Interviewer: What surface does this minibinder cover on its target, a DUF6883 domain-containing protein from Methylobacterium?

Target: MFSDGERRRAYVPLAKVTRYLPCLDNGPEAAAKAAFFVRFGFDPRRPEDLIVALQRPATENSIREIWSDEWGLHFEVEGPLLTPDGRAPKTRTSWMQAHERMSPPRLITAFPI

Starting binder: HISKKEAVKLFSKALKKIAKRGIKTKEEAKEALEELEEIKEEFVEEVDPELREELRDILEDMIDEFPYTVSKAIREREAQQ

Folding the sequences together gives this model.
Amino acid sequence: MFSDGERRRAYVPLAKVTRYLPCLDNGPEAAAKAAFFVRFGFDPRRPEDLIVALQRPATENSIREIWSDEWGLHFEVEGPLLTPDGRAPKTRTSWMQAHERMSPPRLITAFPI
Amino acid sequence: HISKKEAVKLFSKALKKIAKRGIKTKEEAKEALEELEEIKEEFVEEVDPELREELRDILEDMIDEFPYTVSKAIREREAQQ
């Protein structure tokens, strides 16, 4: 089980926010994923907004599932994402902590539900 | 050289093809990630030099999702049995 301390140390890799998740210009499949974030007000030129919004679920939203595999220990949380436009859509985020390291859990992906 | 968008498209196709192999062991999972890392660097070399850092970051983000996708699919299949 993840402790509250480990969840509070969870982080969002900078490149995920600056290069991928909210970015519409990476081709049609990537753009479909990015459209969610852009529609709710996130702008890739202001990555701090999305970083802050994605870090909060790790500690504030309910854990839906925990599992372990060859890559690490995972947890998945669900709940509102605080968005710039205020609509706070229900969002699932997935996090992983690698087995070999004592590094914090990192964001793997995020999507609407 | 190819565009960033084309490189991402081709990499997405490669990633899906590898995911369909039915990865079942830790060794197979490690080999799949190593193959994806090699393919990533091949596509990074195929774009204009000014785009390479950006493309590498994007493809690393896509690879980062690979374990989640594979592990989730396996767990969902097993839960239905």
């Amino acid at each position: 089980m993840f402790s509250d301390g480990e969840r509070r140390r969870a982080y969002v890799p900078l490149a995920k926010v600056t290069r991928y998740l909210p970015c519409l210009d990476n081709g049609p499949e990537a753009a479909a994923k990015a459209a969610f974030f852009v529609r709710f007000g996130f702008d890739p030129r202001r990555p701090e907004d999305l970083i802050v919004a994605l870090q909060r679920p790790a500690t504030e939203n309910s854990i839906r599932e925990i599992w372990s595999d060859e890559w690490g220990l995972h947890f998945e949380v669900e709940g509102p994402l605080l968005t710039p436009d205020g609509r706070a859509p229900k969002t699932r985020t997935s996090w992983m902590q690698a087995h070999e390291r004592m590094s914090p859990p990192r964001l793997i992906t995020a999507f609407p539900i | 050289h190819i565009s960033k968008k084309e490189a991402v498209k081709l990499f997405s196709k490669a990633l899906k093809k590898i995911a369909k192999r039915g990865i079942k062991t830790k060794e197979e999972a490690k080999e799949a990630l190593e193959e994806l890392e090699e393919i990533k660097e091949e596509f990074v070399e195929e774009v204009d030099p000014e785009l390479r850092e950006e493309l590498r970051d994007i493809l690393e983000d896509m690879i980062d999702e690979f374990p989640y996708t594979v592990s989730k699919a396996i767990r969902e299949r097993e839960a239905q049995q």

Designer: It lies across several strands, an adjoining helix and nearby loops, mostly using its own third helix. All structures and binding outcomes here are computed, with no experiment behind them. Each mutant is compared with the parent, the best design so far.

Interviewer: In helix 3, P67 rests on target W71, while Y68 touches target W67, S94, I108 and T109 and hydrogen-bonds to E76. Does P67T with Y68H sacrifice binding strength?

Designer: No, predicted strength improves greatly, and this becomes the parent. The binder shifts, T67 reaches target M96 as well as W71, and H68 hydrogen-bonds to target H74. The smaller ring may seat better against the strands, though either substitution could be responsible.

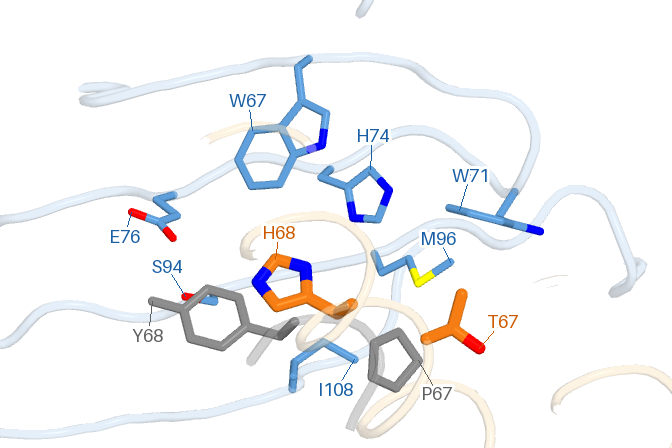
P67T and Y68H near target W67, W71, H74 and M96, with old side chains gray, new ones orange and target residues blue. These views use one predicted model apiece and draw its polar contacts as dashes; the text goes by what most predictions agree on, which may be fewer bonds.

Interviewer: In helix 2, E37 pairs with target R101 near E100, and K40 sits near that same arginine. Good or bad for binding: E37I with K40E?

Designer: Bad, by prediction. Neither new residue keeps a steady target contact. Losing the salt bridge may outweigh relief from neighboring like charges.

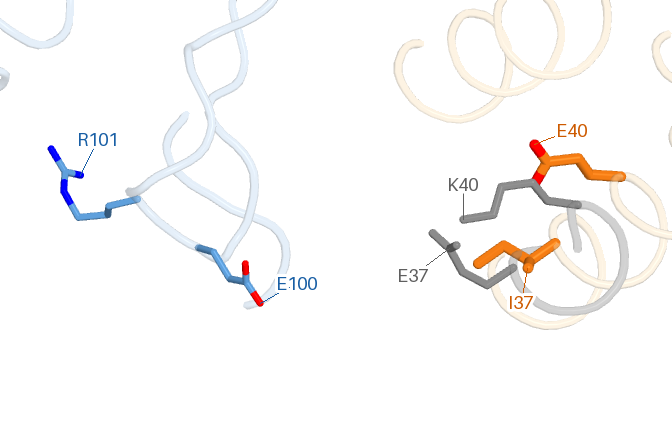
E37I and K40E with target E100 and R101.

Interviewer: In helix 3, D61 forms salt bridges with target K16, R19 and R106, and S71 hydrogen-bonds to target W67, D69 and H74. Can you tell me whether D61N with S71A damages the interface?

Designer: Yes, modelled binding suffers. The pose shifts, N61 trades the bridges for a hydrogen bond to target K16, and A71 merely rests on target W71. The missing charge, the missing hydroxyl or both could explain it.

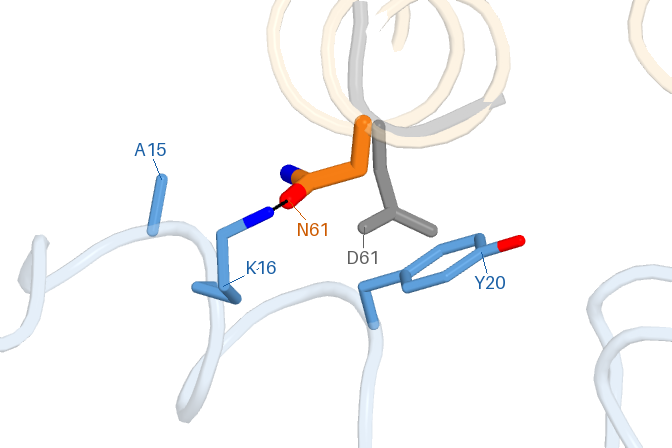
D61N near target A15, K16 and Y20, with the old binder laid onto the new pose.

Interviewer: Also in helix 3, D57 pairs with target R106, while K72 lies on target W67 and pairs with E76. Can I order D57E with K72L without worrying about losing binding?

Designer: Yes, binding is expected to hold steady, though the parent stays. E57 hydrogen-bonds to target Y11, and L72 still covers target W67. Binder E60 picks up target R106, perhaps compensating for the lost bridges.

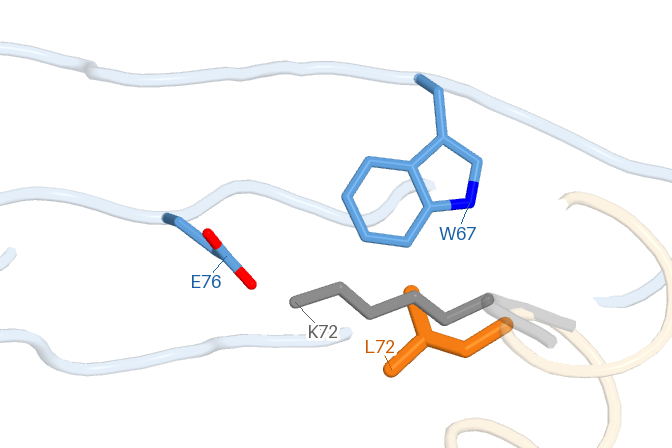
K72L with target W67 and E76.

Interviewer: I58 in helix 3 touches target A15, and H68 nestles among target W67, H74, S94 and I108. Would I58D with H68V hurt the binder's grip?

Designer: Yes, it would weaken predicted binding. D58 hydrogen-bonds to target T18, but V68 keeps only target I108. Valine may be too short to fill the histidine's place, and its side chain cannot hydrogen-bond.

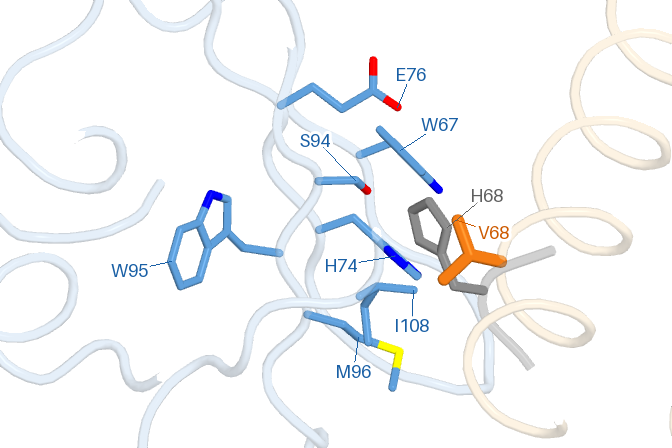
H68V among target W67, H74, S94 and I108.

Interviewer: K5 in helix 1 pairs with target D25, and K40 is near target R101. Does K5P with K40Q sacrifice strength?

Designer: Yes, computed strength falls. Neither replacement contacts the target steadily, and binder E37 loses its bridge to target R101. Lost charge pairing may be the cause, and proline could also disturb the helix.

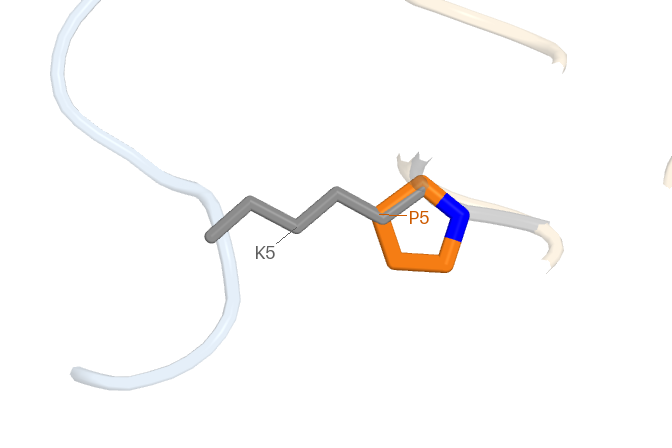
K5P, with the old binder laid onto the new pose.

Interviewer: Binder K5 has that bridge to target D25, and E60 in helix 3 has one to target R101. Good or bad: K5R with E60S?

Designer: Bad, in the prediction. R5 preserves its bridge, but S60 has no steady partner, and binder E37 also lets go of target R101. Releasing that arginine plausibly costs this parent.

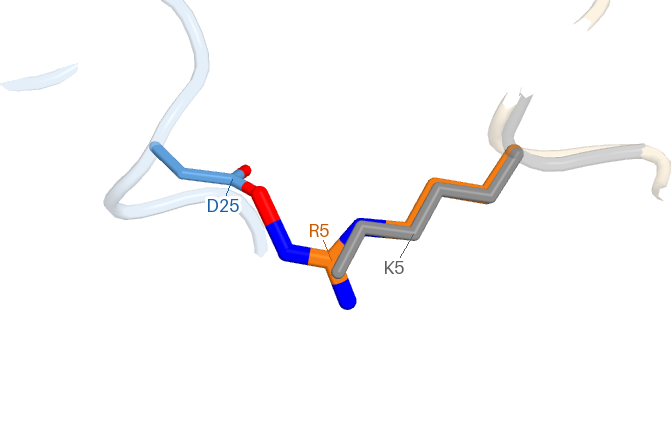
K5R with target D25, the old binder laid onto the new pose.

Interviewer: Binder D57 pairs with target R106, and D64, midway along helix 3, with target R101 and R106. Would you be able to tell me whether D57E with D64W damages the interface?

Designer: No, it is predicted to benefit binding, and both substitutions enter the parent. E57 only grazes target A15, while W64 lies against target M96, R106 and I108. Binder I58 now meets target T18 and R19. Burying a broad ring may more than repay the lost salt bridges, although D64W is never tested alone.

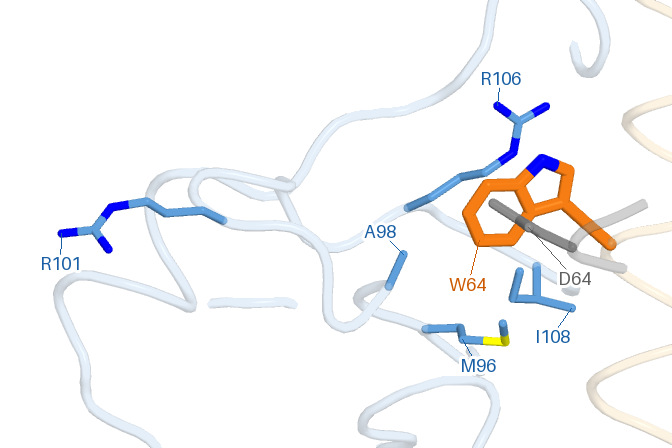
D64W with target M96, R101, R106 and I108.

Interviewer: K26 in helix 2 touches and pairs with target E70, and W64 covers that patch around target M96. Can I safely order K26R with W64V?

Designer: No, predicted binding drops. R26 keeps the salt bridge, but V64 reaches only target R106. Being hydrophobic seems insufficient here without the size to span the patch.

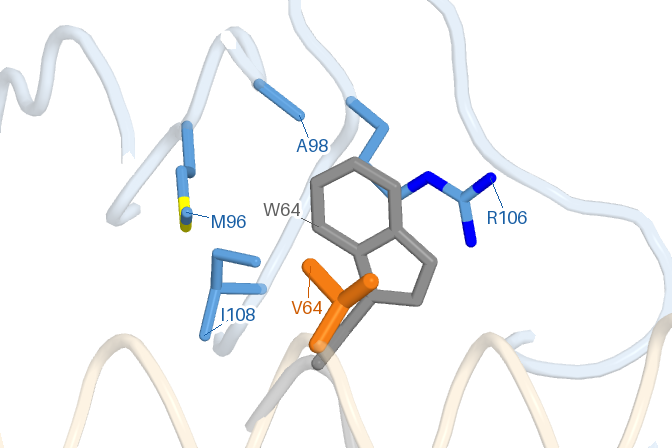
W64V with target M96, A98, R106 and I108.

Interviewer: L33 in helix 2 touches target W71. R75 in helix 3 lies along target W67 and E65, pairing with the latter. Would L33E with R75K hurt the grip?

Designer: Yes, modelled binding weakens. E33 adds a hydrogen bond to target W71, and K75 keeps its bridge but packs less. Binder K72 also loses a bridge to target E65, so a looser hold on that glutamate may contribute.

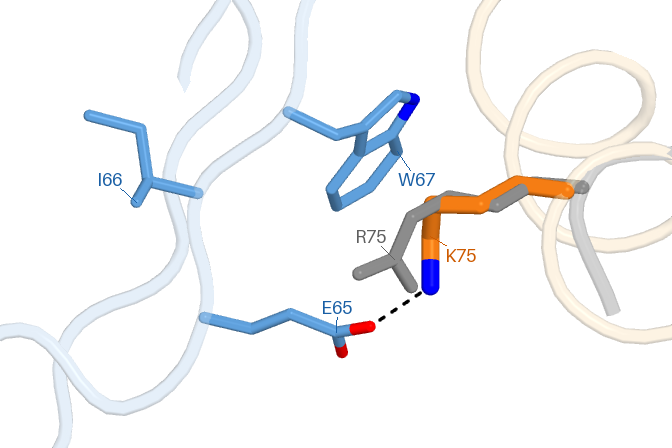
R75K with target E65, I66 and W67.

Interviewer: Binder D61 bridges target K16, R19 and R106, and T67 touches target W71 and M96. Does D61S with T67V sacrifice strength?

Designer: Yes, the predicted loss is large. S61 only brushes the target, and V67 loses target M96. A short, neutral serine probably cannot satisfy that positive cluster, though valine may share the blame.

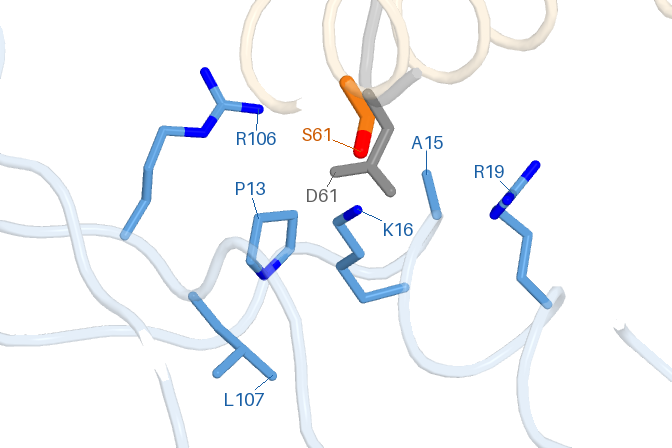
D61S with target K16, R19 and R106.

Interviewer: A29 in helix 2 touches target W71, and I58 meets target T18 and R19. Good or bad: A29M with I58F?

Designer: Bad, as computed. M29 still touches target W71, F58 keeps only target R19, and binder H68 and S71 each lose a hydrogen bond. The added bulk may unseat helix 3.

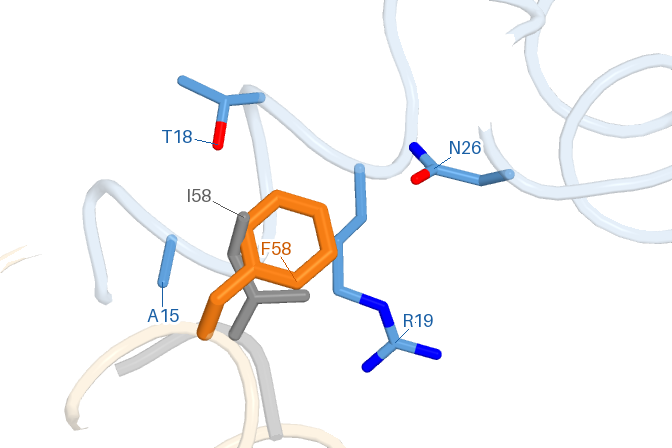
I58F with target A15, T18, R19 and N26.

Interviewer: Binder D61 and E65, a helical turn apart, both pair with target K16 and R19, and the glutamate also touches target I108 and T109. Can you tell me whether D61F with E65L damages the interface?

Designer: Yes, predicted binding suffers severely. The binder adopts a different pose, with F61 around target K33 and F37, and L65 on target L107, I108 and T109. The two acids probably help fix the binder's position, which hydrophobic contacts do not replace.

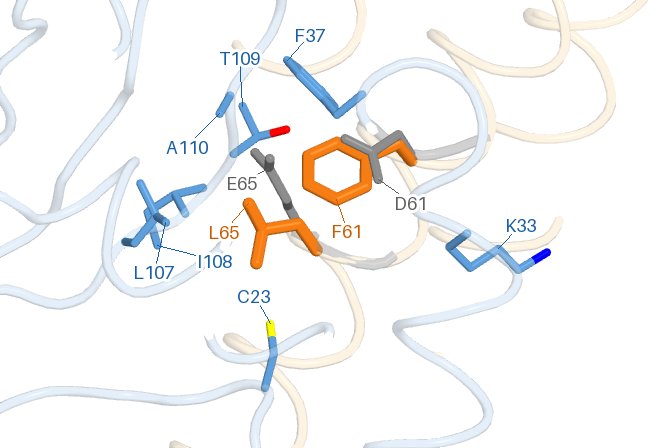
D61F and E65L near target K33, F37 and I108, with the old binder laid onto the new pose.

Interviewer: Binder K5 now hydrogen-bonds to the backbone of target N26, and binder E65 bridges target K16 and R19. Can I order K5W with E65V without losing binding?

Designer: No, binding is expected to drop. W5 leans on target P28, and V65 touches only target I108. These nonpolar contacts apparently fail to repay the lost polar ones.

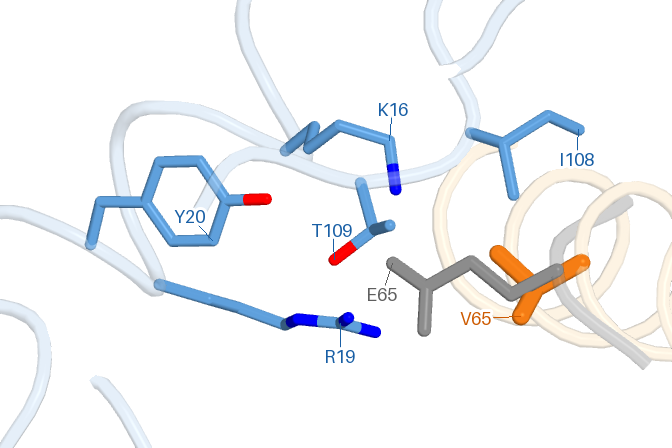
E65V with target K16, R19, I108 and T109.

Interviewer: Binder W64 covers target M96, R106 and I108, while S71 hydrogen-bonds to target W67, D69 and H74. Would W64E with S71K hurt the grip?

Designer: Yes, predicted binding weakens sharply. E64 pairs with target R106 and K71 with target E70, but the serine's hydrogen bonds and much of the ring's packing disappear. New salt bridges seem a poor exchange for that close fit.

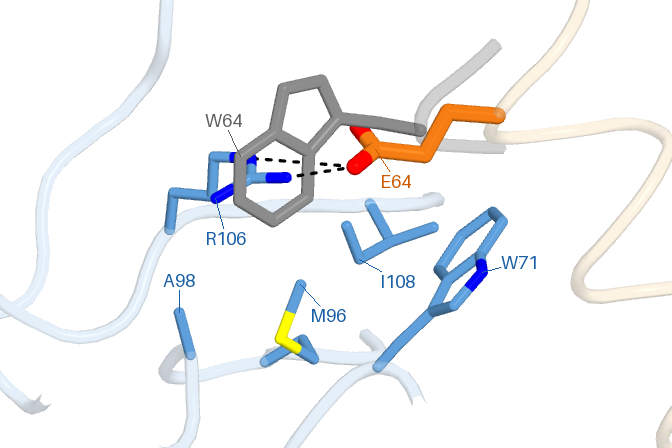
W64E with target M96, R106 and I108.

Interviewer: Binder E57 grazes target A15, and S71 holds its hydrogen bonds beside target W71. Does E57F with S71L sacrifice strength?

Designer: Yes, a great deal of computed strength. F57 also hardly reaches target A15. L71 touches target W71 without the hydrogen bonds, suggesting that this niche needs a polar group.

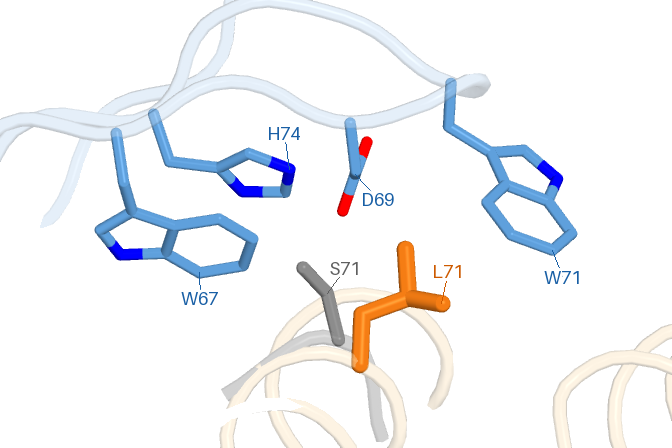
S71L with target W67, D69, W71 and H74.

Interviewer: Binder L33 and S71 both touch target W71, the serine within that same hydrogen-bond network. Good or bad: L33I with S71N?

Designer: Very bad, by prediction. I33 scarcely meets target W71, and N71 only skims target D69 and W71. Polarity alone seems insufficient, so serine's size and geometry probably matter too.

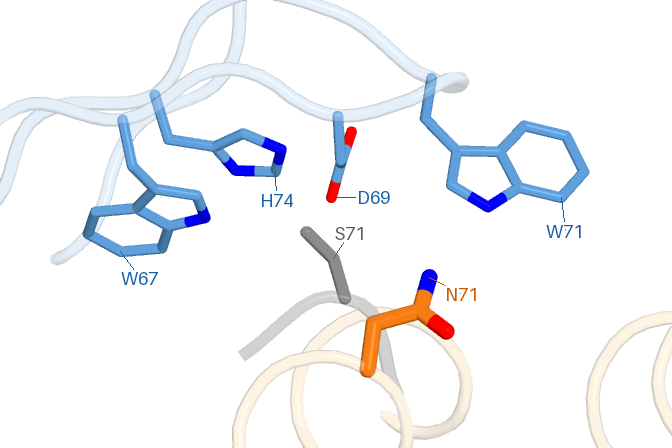
S71N with target W67, D69, W71 and H74.

Interviewer: Which design is best overall?

Designer: The parent carrying D57E, D64W, P67T and Y68H. Its interface is confidently modelled, and its predicted binding is far better than the starting binder's.

Final binder: HISKKEAVKLFSKALKKIAKRGIKTKEEAKEALEELEEIKEEFVEEVDPELREELREILEDMIWEFTHTVSKAIREREAQQ

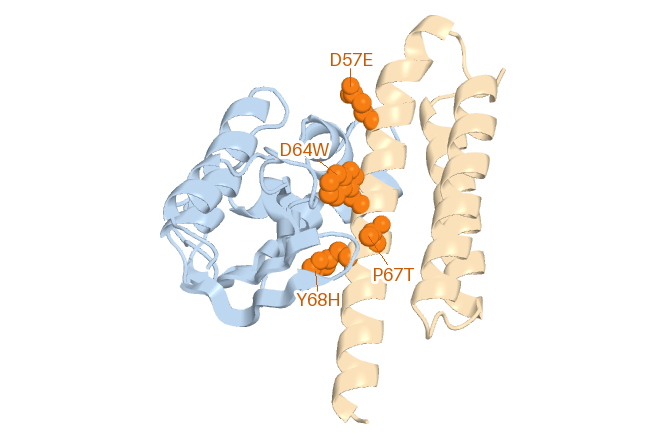
The final complex, with the target pale blue, the binder pale orange and side chains that differ from the start as orange spheres.

Interviewer: What does this target want from a binder?

Designer: Substitutions come in pairs here, so individual preferences are inferences. The predictions favor an interface carried by helix 3, with acids at binder positions 61 and 65 facing target K16 and R19, and a broad aromatic at 64 over target M96 and I108. Further along, they favor threonine at 67, histidine at 68 beside target H74, serine at 71 for its compact hydrogen-bond network, and arginine at 75 against target E65. Binder positions 57 and 72 appear more tolerant.

They disfavor removing those two acids, shrinking 64 or 68 to valine, adding bulk at 29 and 58 together, and replacing the serine at 71, especially with something larger.